The surface this binder covers is a patch of beta strands, rich in aromatic side chains and bordered by largely hydrophobic loops. It belongs to a bacteriocin of the lactococcin 972 family from Micrococcales, and the binder is a nanobody of 122 residues. All structures and effects on binding described here are computed by a model, and none is measured in the laboratory.

Target sequence: MRIKRNLITAGVAVSLLFGGSSAAFAATQYPAEGGTWQYGLDTWTPTASSSYQVGRCHGSTAKTSYGEVRSVNTAANSWSRASKAANYWGNSYYYRVC

Starting nanobody: QVQLVESGGGLVQAGGSLRLSCAASGSFSRILVAGWYRQAPGKQRELVAVIDSGGGTKYADSVEGRSTISSDNAKNTVYLQLSSLKPEDTAVYYCNAFLRDPYHPGRVDFYWGQGTQVTVSS

Here is the predicted structure of the unmutated complex.
Amino acid sequence: MRIKRNLITAGVAVSLLFGGSSAAFAATQYPAEGGTWQYGLDTWTPTASSSYQVGRCHGSTAKTSYGEVRSVNTAANSWSRASKAANYWGNSYYYRVC
Amino acid sequence: QVQLVESGGGLVQAGGSLRLSCAASGSFSRILVAGWYRQAPGKQRELVAVIDSGGGTKYADSVEGRSTISSDNAKNTVYLQLSSLKPEDTAVYYCNAFLRDPYHPGRVDFYWGQGTQVTVSS
């Protein structure tokens, strides 16, 4: 996903999705273990999510004030996905490899 | 724990300028992405601007050409310069940030500030 400047800077890029009067904040990182990690907050629902794809066993987690969703261990090259109802405060996002 | 604190709001006449600041403090290794949002009475919170750690920026159409987002990494502070202010810019302005955890390289935290009021009089 492109922003005004599509540069690789410490493995983070911002993706913005707009519909009506709301926005989703999503960031993309490229972890040292490889692959693509995407995470963010949809301010409309609101929902926090964490998704990861890499060529080895992996998973992802989203944690909010309402609780935590930890994905199952996911096979190489498939997307692991975790989503949890959120508010605006104190959300955490994780990836892991196995 | 991380705290984001906005400052620089206030009352300003139409046509004027303000510089808002968002200072991050607490347990993090760096700011990855930061943004400014605003919420006017009776409206939903809307994007104003975002900046990533490489200096890439994006602006909402309503403020493009009248706003500049920037960061000072040494001070862990993100700024929003607003100019040519209009009464419809009156809102509470919030910052947010994705912050890399200092201990878990695979963890990112997301926080909002408490907001700073901007009031633009005619």

Residues are numbered sequentially along each chain, without an antibody numbering scheme. At the start, the binder's CDR3 runs alongside a target strand, with Gly106, Val108 and Phe110 making backbone hydrogen bonds to the target's Tyr95, Tyr93 and Gly90/Asn91, respectively. The binder's Tyr37, Asn96, Phe98 and Phe110 gather around target Phe25, while CDR1 and other framework residues meet the surrounding loops. Each step mutates the baseline, meaning the best design so far, and is compared with it.

Step 1, V108L, scores far below the baseline. The binder's Val108 rests against target Trp37 and Tyr39 while its backbone pairs with Tyr93. With leucine, the model cannot place the binder reliably. Valine is compact and branches at its beta carbon, which suits a strand, so the longer leucine may fit both the backbone and the space less well.

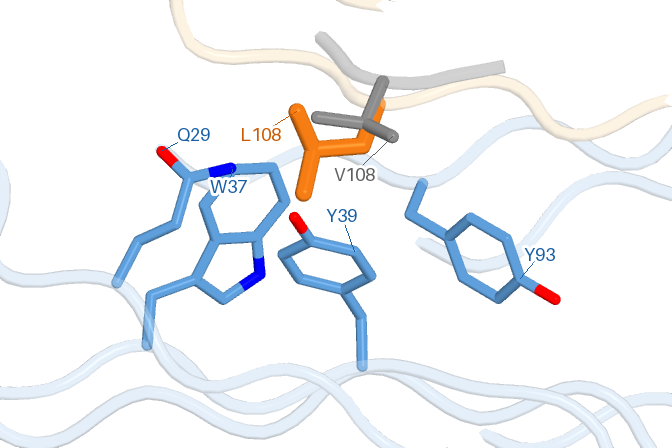
V108L on the earlier pose beside target Trp37, Tyr39 and Tyr93, with the old side chain gray, the new one orange and target residues blue. These views use one predicted model apiece and draw its polar contacts as dashes; only those that persist from model to model count as bonds in the text.

Step 2 combines S53Y/F98S/V108L, for a large predicted loss. No dependable pose emerges. Ser53 in CDR2 has no stable contact to lose, but Phe98 in CDR3 lies against target Phe25, Tyr39, Gly40 and Tyr93, a surface that serine is too small to cover. Since V108L is damaging alone, the effect of the other two mutations is unknown.

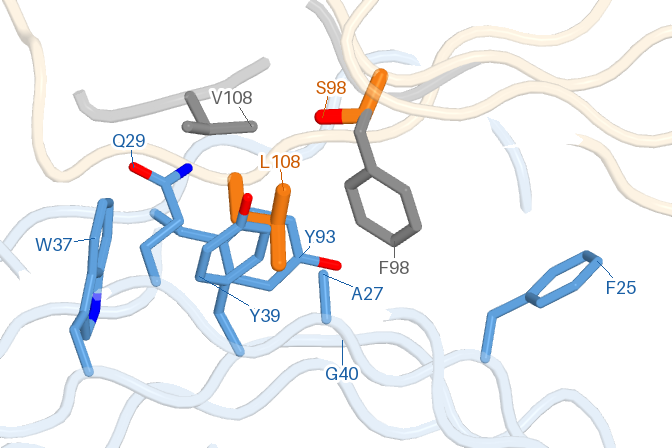
F98S and V108L laid onto the earlier pose, near target Phe25, Trp37, Tyr39 and Tyr93.

In step 3, R30D/R107I/F110Y is predicted to be very harmful, and the binder's placement becomes uncertain. Arg30 in CDR1 makes no lasting contact. Isoleucine cannot reproduce the hydrogen bonds from Arg107 to target Ser92 and Tyr94, and tyrosine adds a hydroxyl where Phe110 meets the nonpolar Phe25 and Leu41 of the target. Either could be costly, but their effects cannot be separated.

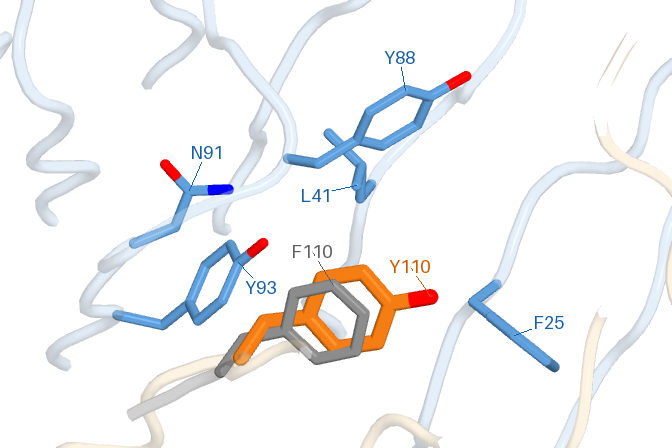
F110Y on the earlier pose, with target Phe25, Leu41 and Tyr93.

N96Q, step 4, falls far below the baseline. Asn96, at the base of CDR3, sits against target Phe25, and glutamine leaves the complex without a convincing arrangement. The amide is retained and only a methylene is added, which suggests little spare room beside that ring.

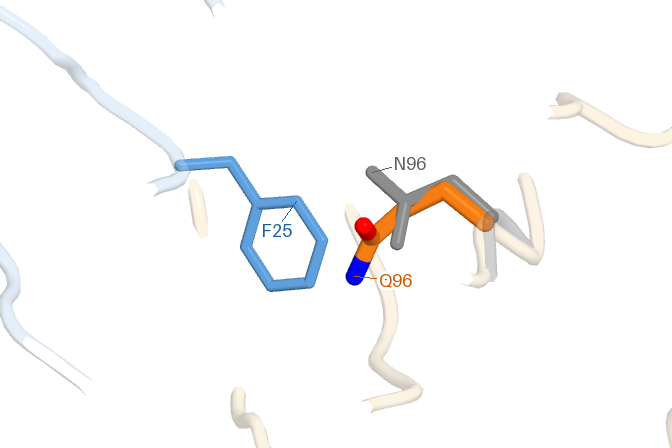
N96Q beside target Phe25.

Step 5 makes V108E, and the predicted loss is large. The model again finds no reliable pose. Glutamate would put a charge where valine meets the rings of target Trp37 and Tyr39. Like leucine, it is also longer and lacks a beta branch, so shape may matter as much as polarity.

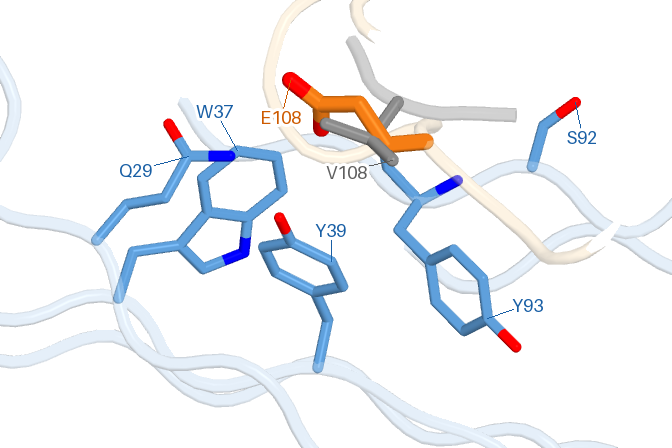
V108E laid onto the earlier pose, near target Trp37, Tyr39 and Tyr93.

D109M in step 6 is predicted to be harmful. The binder's Asp109 hydrogen-bonds to target Ser92, whereas methionine only grazes Asn91 and Ser92. Binder Arg107 gains packing against Ser92, but framework Gln44 loses its contact with target Trp44. A short hydrogen-bond acceptor seems to suit this polar spot better than a flexible hydrophobic chain.

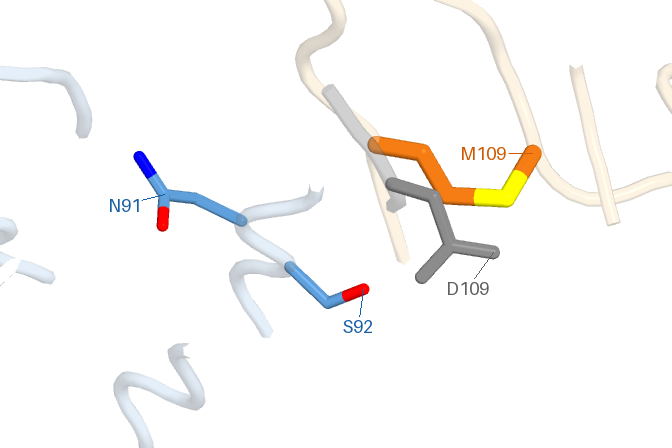
D109M next to target Asn91 and Ser92.

Step 7, T57A, is predicted to be harmless, scoring about level with the baseline. Neither threonine nor alanine at this CDR2 position keeps a contact with the target, so trimming the side chain plausibly changes little. The starting design remains the baseline.

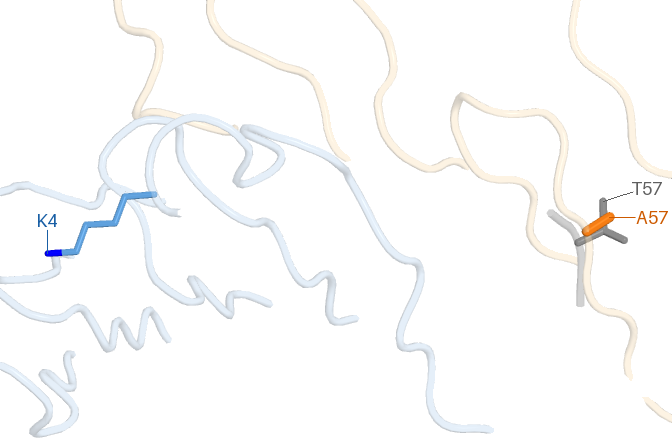
T57A, shown with target Lys4.

With R107V, step 8 brings a large predicted loss. The binder's Arg107 lies along target Tyr94 and hydrogen-bonds to it and to Ser92. Valine has neither the reach nor the polar tip for this, and no trustworthy pose remains. A strand-favoring side chain is evidently not enough at this position.

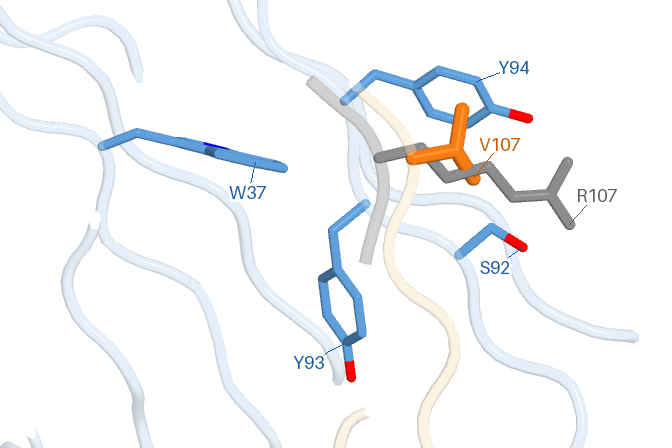
R107V beside target Ser92, Tyr93 and Tyr94.

Step 9 introduces R100Q, which scores far above the baseline. Arg100 in CDR3 has no consistent target contact, and glutamine merely brushes target Gln29. New packing appears elsewhere: binder Val33 on target Phe25, Phe98 on Ala26, and Trp112 on Leu41. A shorter, neutral residue may let the binder settle more closely, although its own contact hardly explains so large an effect. R100Q enters the baseline.

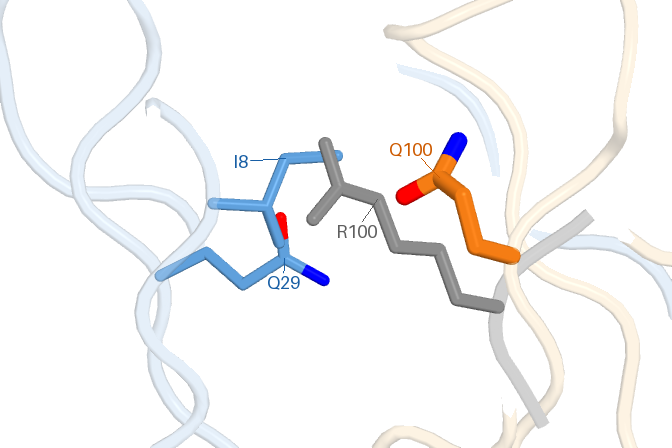
R100Q with target Ile8 and Gln29.

L32W, in step 10, scores below this new baseline. Leu32 in CDR1 now only skims target Gln29 and Tyr39, while tryptophan packs against Val12 and Gln29. Binder Trp112 also gains a hydrogen bond to the backbone of target Tyr88. However, binder Phe98, Phe110 and Trp112 lose packing on target Ala26, Tyr93 and Leu41, respectively. The bulky ring seems to gain contact at the edge at the expense of the center.

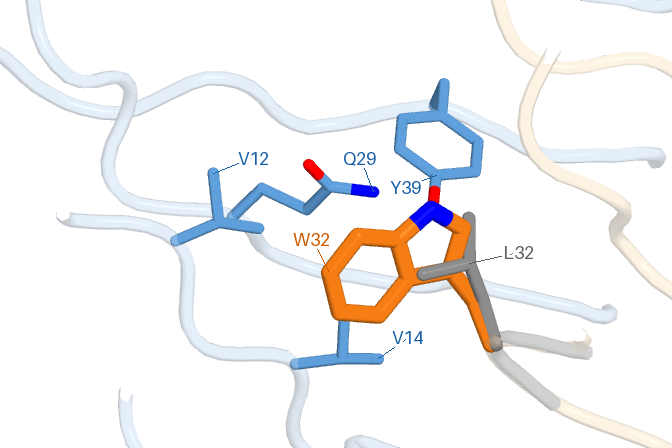
L32W with the old binder laid onto the new pose, near target Val12, Gln29 and Tyr39.

Step 11, R107N, is predicted to be strongly harmful. Asparagine still touches target Tyr94 but makes neither of arginine's hydrogen bonds, to Ser92 or Tyr94. Binder Tyr111 loses contact with target Gly90, though Trp112 gains the bond to the Tyr88 backbone. With short polar and short nonpolar replacements both faring poorly, arginine's length, its charged tip or both appear to matter.

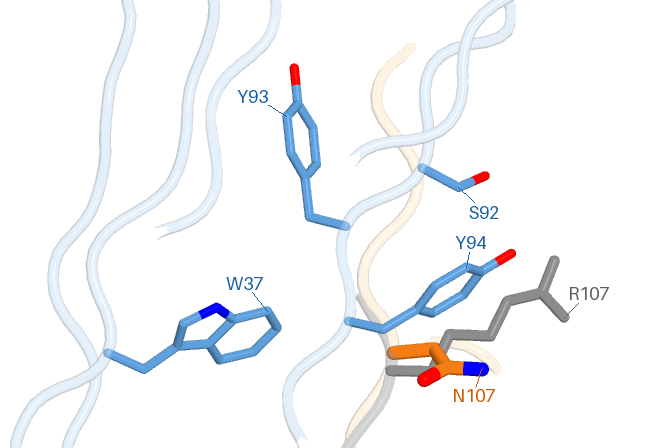
R107N near target Ser92, Tyr93 and Tyr94.

For step 12, F98L/R107S/V108P scores far below the baseline, with no credible pose. Leucine offers less surface than Phe98, whose contacts now include target Ala26 and Ala27. Serine shortens position 107, and proline at 108 lacks the backbone NH used in pairing with a strand, here at target Tyr93. Any of the three could contribute.

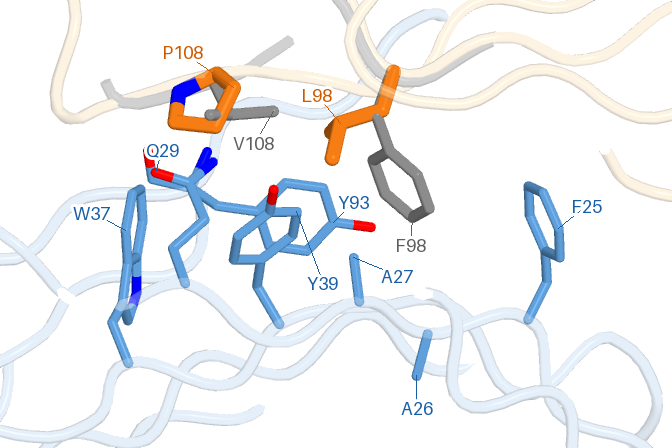
F98L and V108P on the earlier pose, among target Phe25, Trp37, Tyr39 and Tyr93.

S53D, step 13, is predicted to be helpful. Ser53 in CDR2 holds no regular contact, and aspartate only just reaches target Val12. Meanwhile binder Leu32 gains packing on Val12, Lys58 on target Leu16, and Phe110 on target Asn91. A carboxylate is no natural partner for valine, so the benefit is probably indirect. The baseline now carries S53D/R100Q.

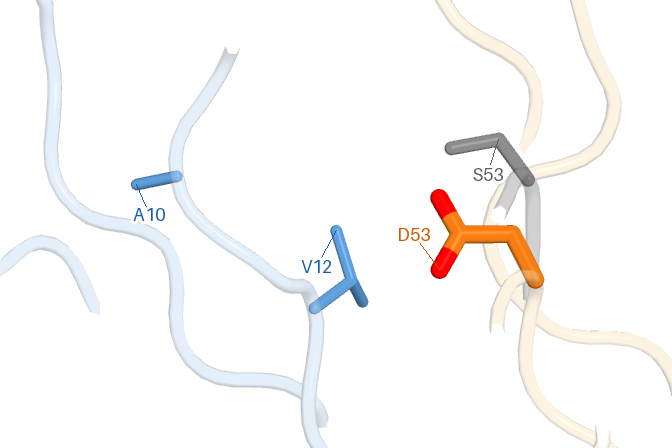
S53D near target Ala10 and Val12.

Step 14 applies K58R/G106S/F110P, a large predicted loss. Arginine at 58 gives up lysine's contact with target Leu16. Ser106 keeps the backbone bond to target Tyr95 and adds packing there. Pro110 touches target Asn91 and Tyr93 but loses Phe25, Leu41 and the backbone bond to Asn91. The binder shifts: Trp112 gains contacts with target Tyr88 and Trp89, while Leu47 leaves target Leu16 and Phe98 leaves Ala26 and Ala27. Proline is the likeliest culprit, though it is not tested alone.

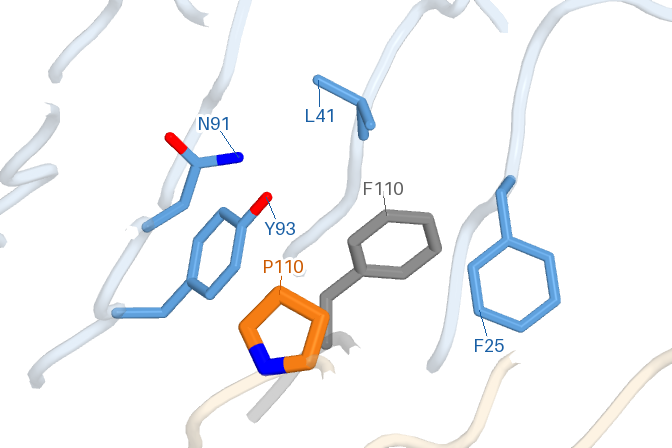
F110P with target Phe25, Leu41, Asn91 and Tyr93.

D52T/V108I/D109W in step 15 is predicted to be very harmful, and the model settles on no clear pose. Asp52 in CDR2 has only glancing contact with target Val12 and Val14. Tryptophan removes the carboxylate that bonds to target Ser92, and isoleucine adds bulk against Trp37 and Tyr39. Because isoleucine keeps the beta branch, the result could reflect crowding, but the other mutations prevent a firm conclusion.

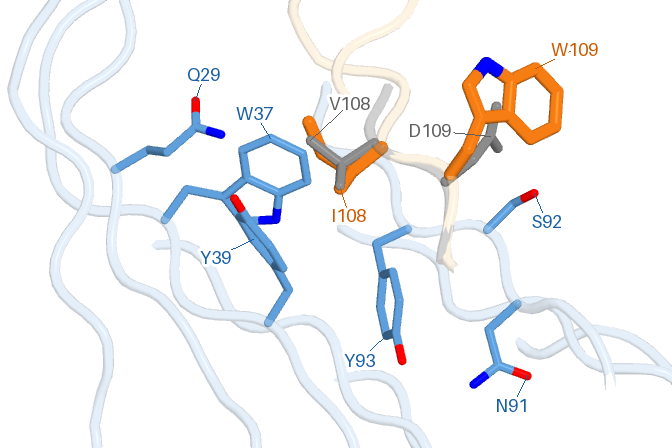
V108I and D109W laid onto the earlier pose, near target Trp37, Tyr39, Asn91 and Ser92.

In step 16, K58R/H104D/F110L scores above the baseline. Leu110 preserves phenylalanine's packing on target Phe25 and Leu41 and its backbone bond to Asn91, although packing on Asn91 goes. Arg58 lightly touches target Leu16 and Phe18, loosening lysine's contact. Asp104 in CDR3 grazes target Tyr94, where histidine has no stable partner. Binder Trp112 trades packing on target Leu41 for the bond to the Tyr88 backbone, and Leu32 and Val33 release target Val12 and Val14. No single mutation can take the credit, but position 110 evidently need not be aromatic. All three join the baseline.

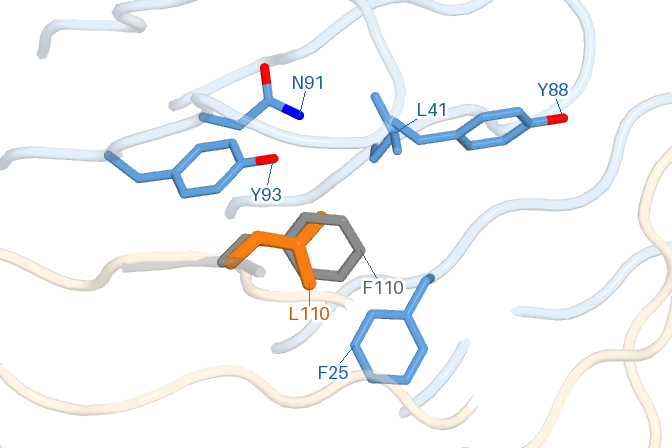
F110L beside target Phe25, Leu41 and Asn91.

Step 17, R58T, gives neither a clear predicted gain nor a loss. Threonine drops the faint contacts that binder Arg58 makes with target Leu16 and Phe18, suggesting that arginine contributes little here. The baseline keeps Arg58.

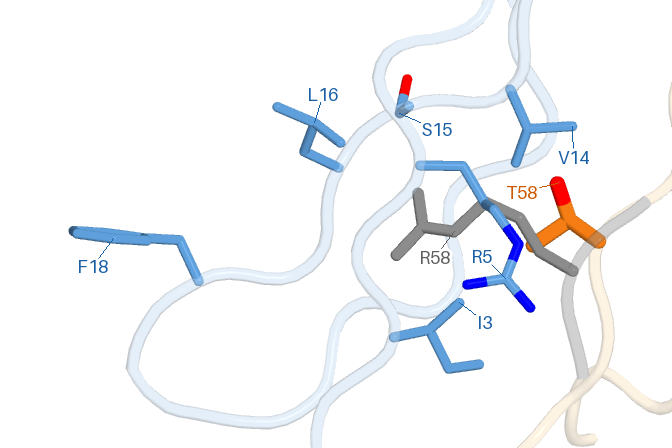
R58T with target Val14, Leu16 and Phe18.

D52L/F98V/R107L, step 18, scores far below the baseline and yields no well-defined complex. Asp52 now has no persistent contact. Valine is too small to span Phe98's site, from target Phe25 across to Tyr39 and Tyr93, and leucine removes the arginine lying on target Tyr94. The two CDR3 mutations are the natural suspects. In this baseline Arg107 no longer shows its hydrogen bonds, so they may not be its whole contribution.

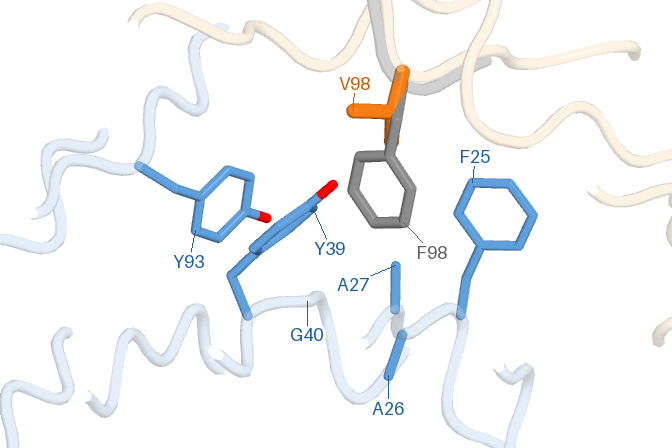
F98V on the earlier pose, surrounded by target Phe25, Ala27, Tyr39 and Tyr93.

Step 19 makes the reversion D53S, which is predicted to be harmless. Asp53 has no regular contact by now, and serine brushes target Val12, while binder Leu32 and Val33 regain target Val12 and Val14. Those contacts bring no clear benefit, and aspartate's earlier advantage seems to depend on the surrounding sequence. The baseline retains Asp53.

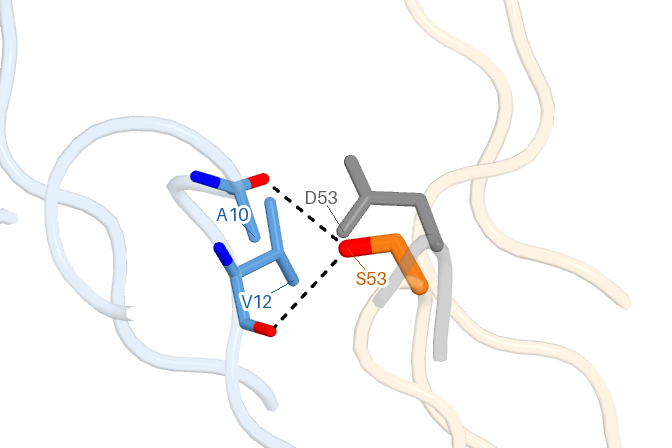
D53S beside target Ala10 and Val12.

The best design overall comes from step 16 and carries S53D/K58R/R100Q/H104D/F110L. It scores far above the starting nanobody, and its interface is predicted with confidence.

Final nanobody: QVQLVESGGGLVQAGGSLRLSCAASGSFSRILVAGWYRQAPGKQRELVAVIDDGGGTRYADSVEGRSTISSDNAKNTVYLQLSSLKPEDTAVYYCNAFLQDPYDPGRVDLYWGQGTQVTVSS

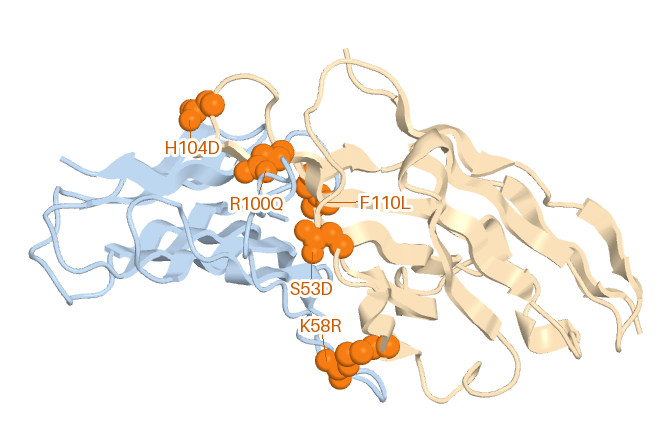
The whole final complex, with the target pale blue, the binder pale orange and side chains that differ from the start as orange spheres.

For this target, the predictions favor a CDR3 whose backbone pairs with target Asn91, Tyr93 and Tyr95 through binder positions 110, 108 and 106. Along that strand, they favor arginine at 107 against target Tyr94, a compact valine at 108 against Trp37 and Tyr39, and aspartate at 109 to hydrogen-bond with Ser92. Position 110 suits a hydrophobic side chain, leucine or phenylalanine, that reaches target Phe25 and Leu41.

Target Phe25 is the other focus, surrounded also by binder Val33, Tyr37, Val50, Asn96 and Phe98. The predictions favor the short asparagine at 96 and the broad ring at 98, though the latter is only ever changed alongside other mutations. Framework Gln44, Arg45, Leu47 and Trp112 complete the interface against the target's loops. Glutamine is strongly preferred to arginine at 100, while CDR2 positions 53, 57 and 58 tolerate some variation. The changes to avoid, on these predictions, are longer side chains at 96 and 108, shorter ones at 107, loss of the polar group at 109, tryptophan at 32, and probably proline within the paired strand.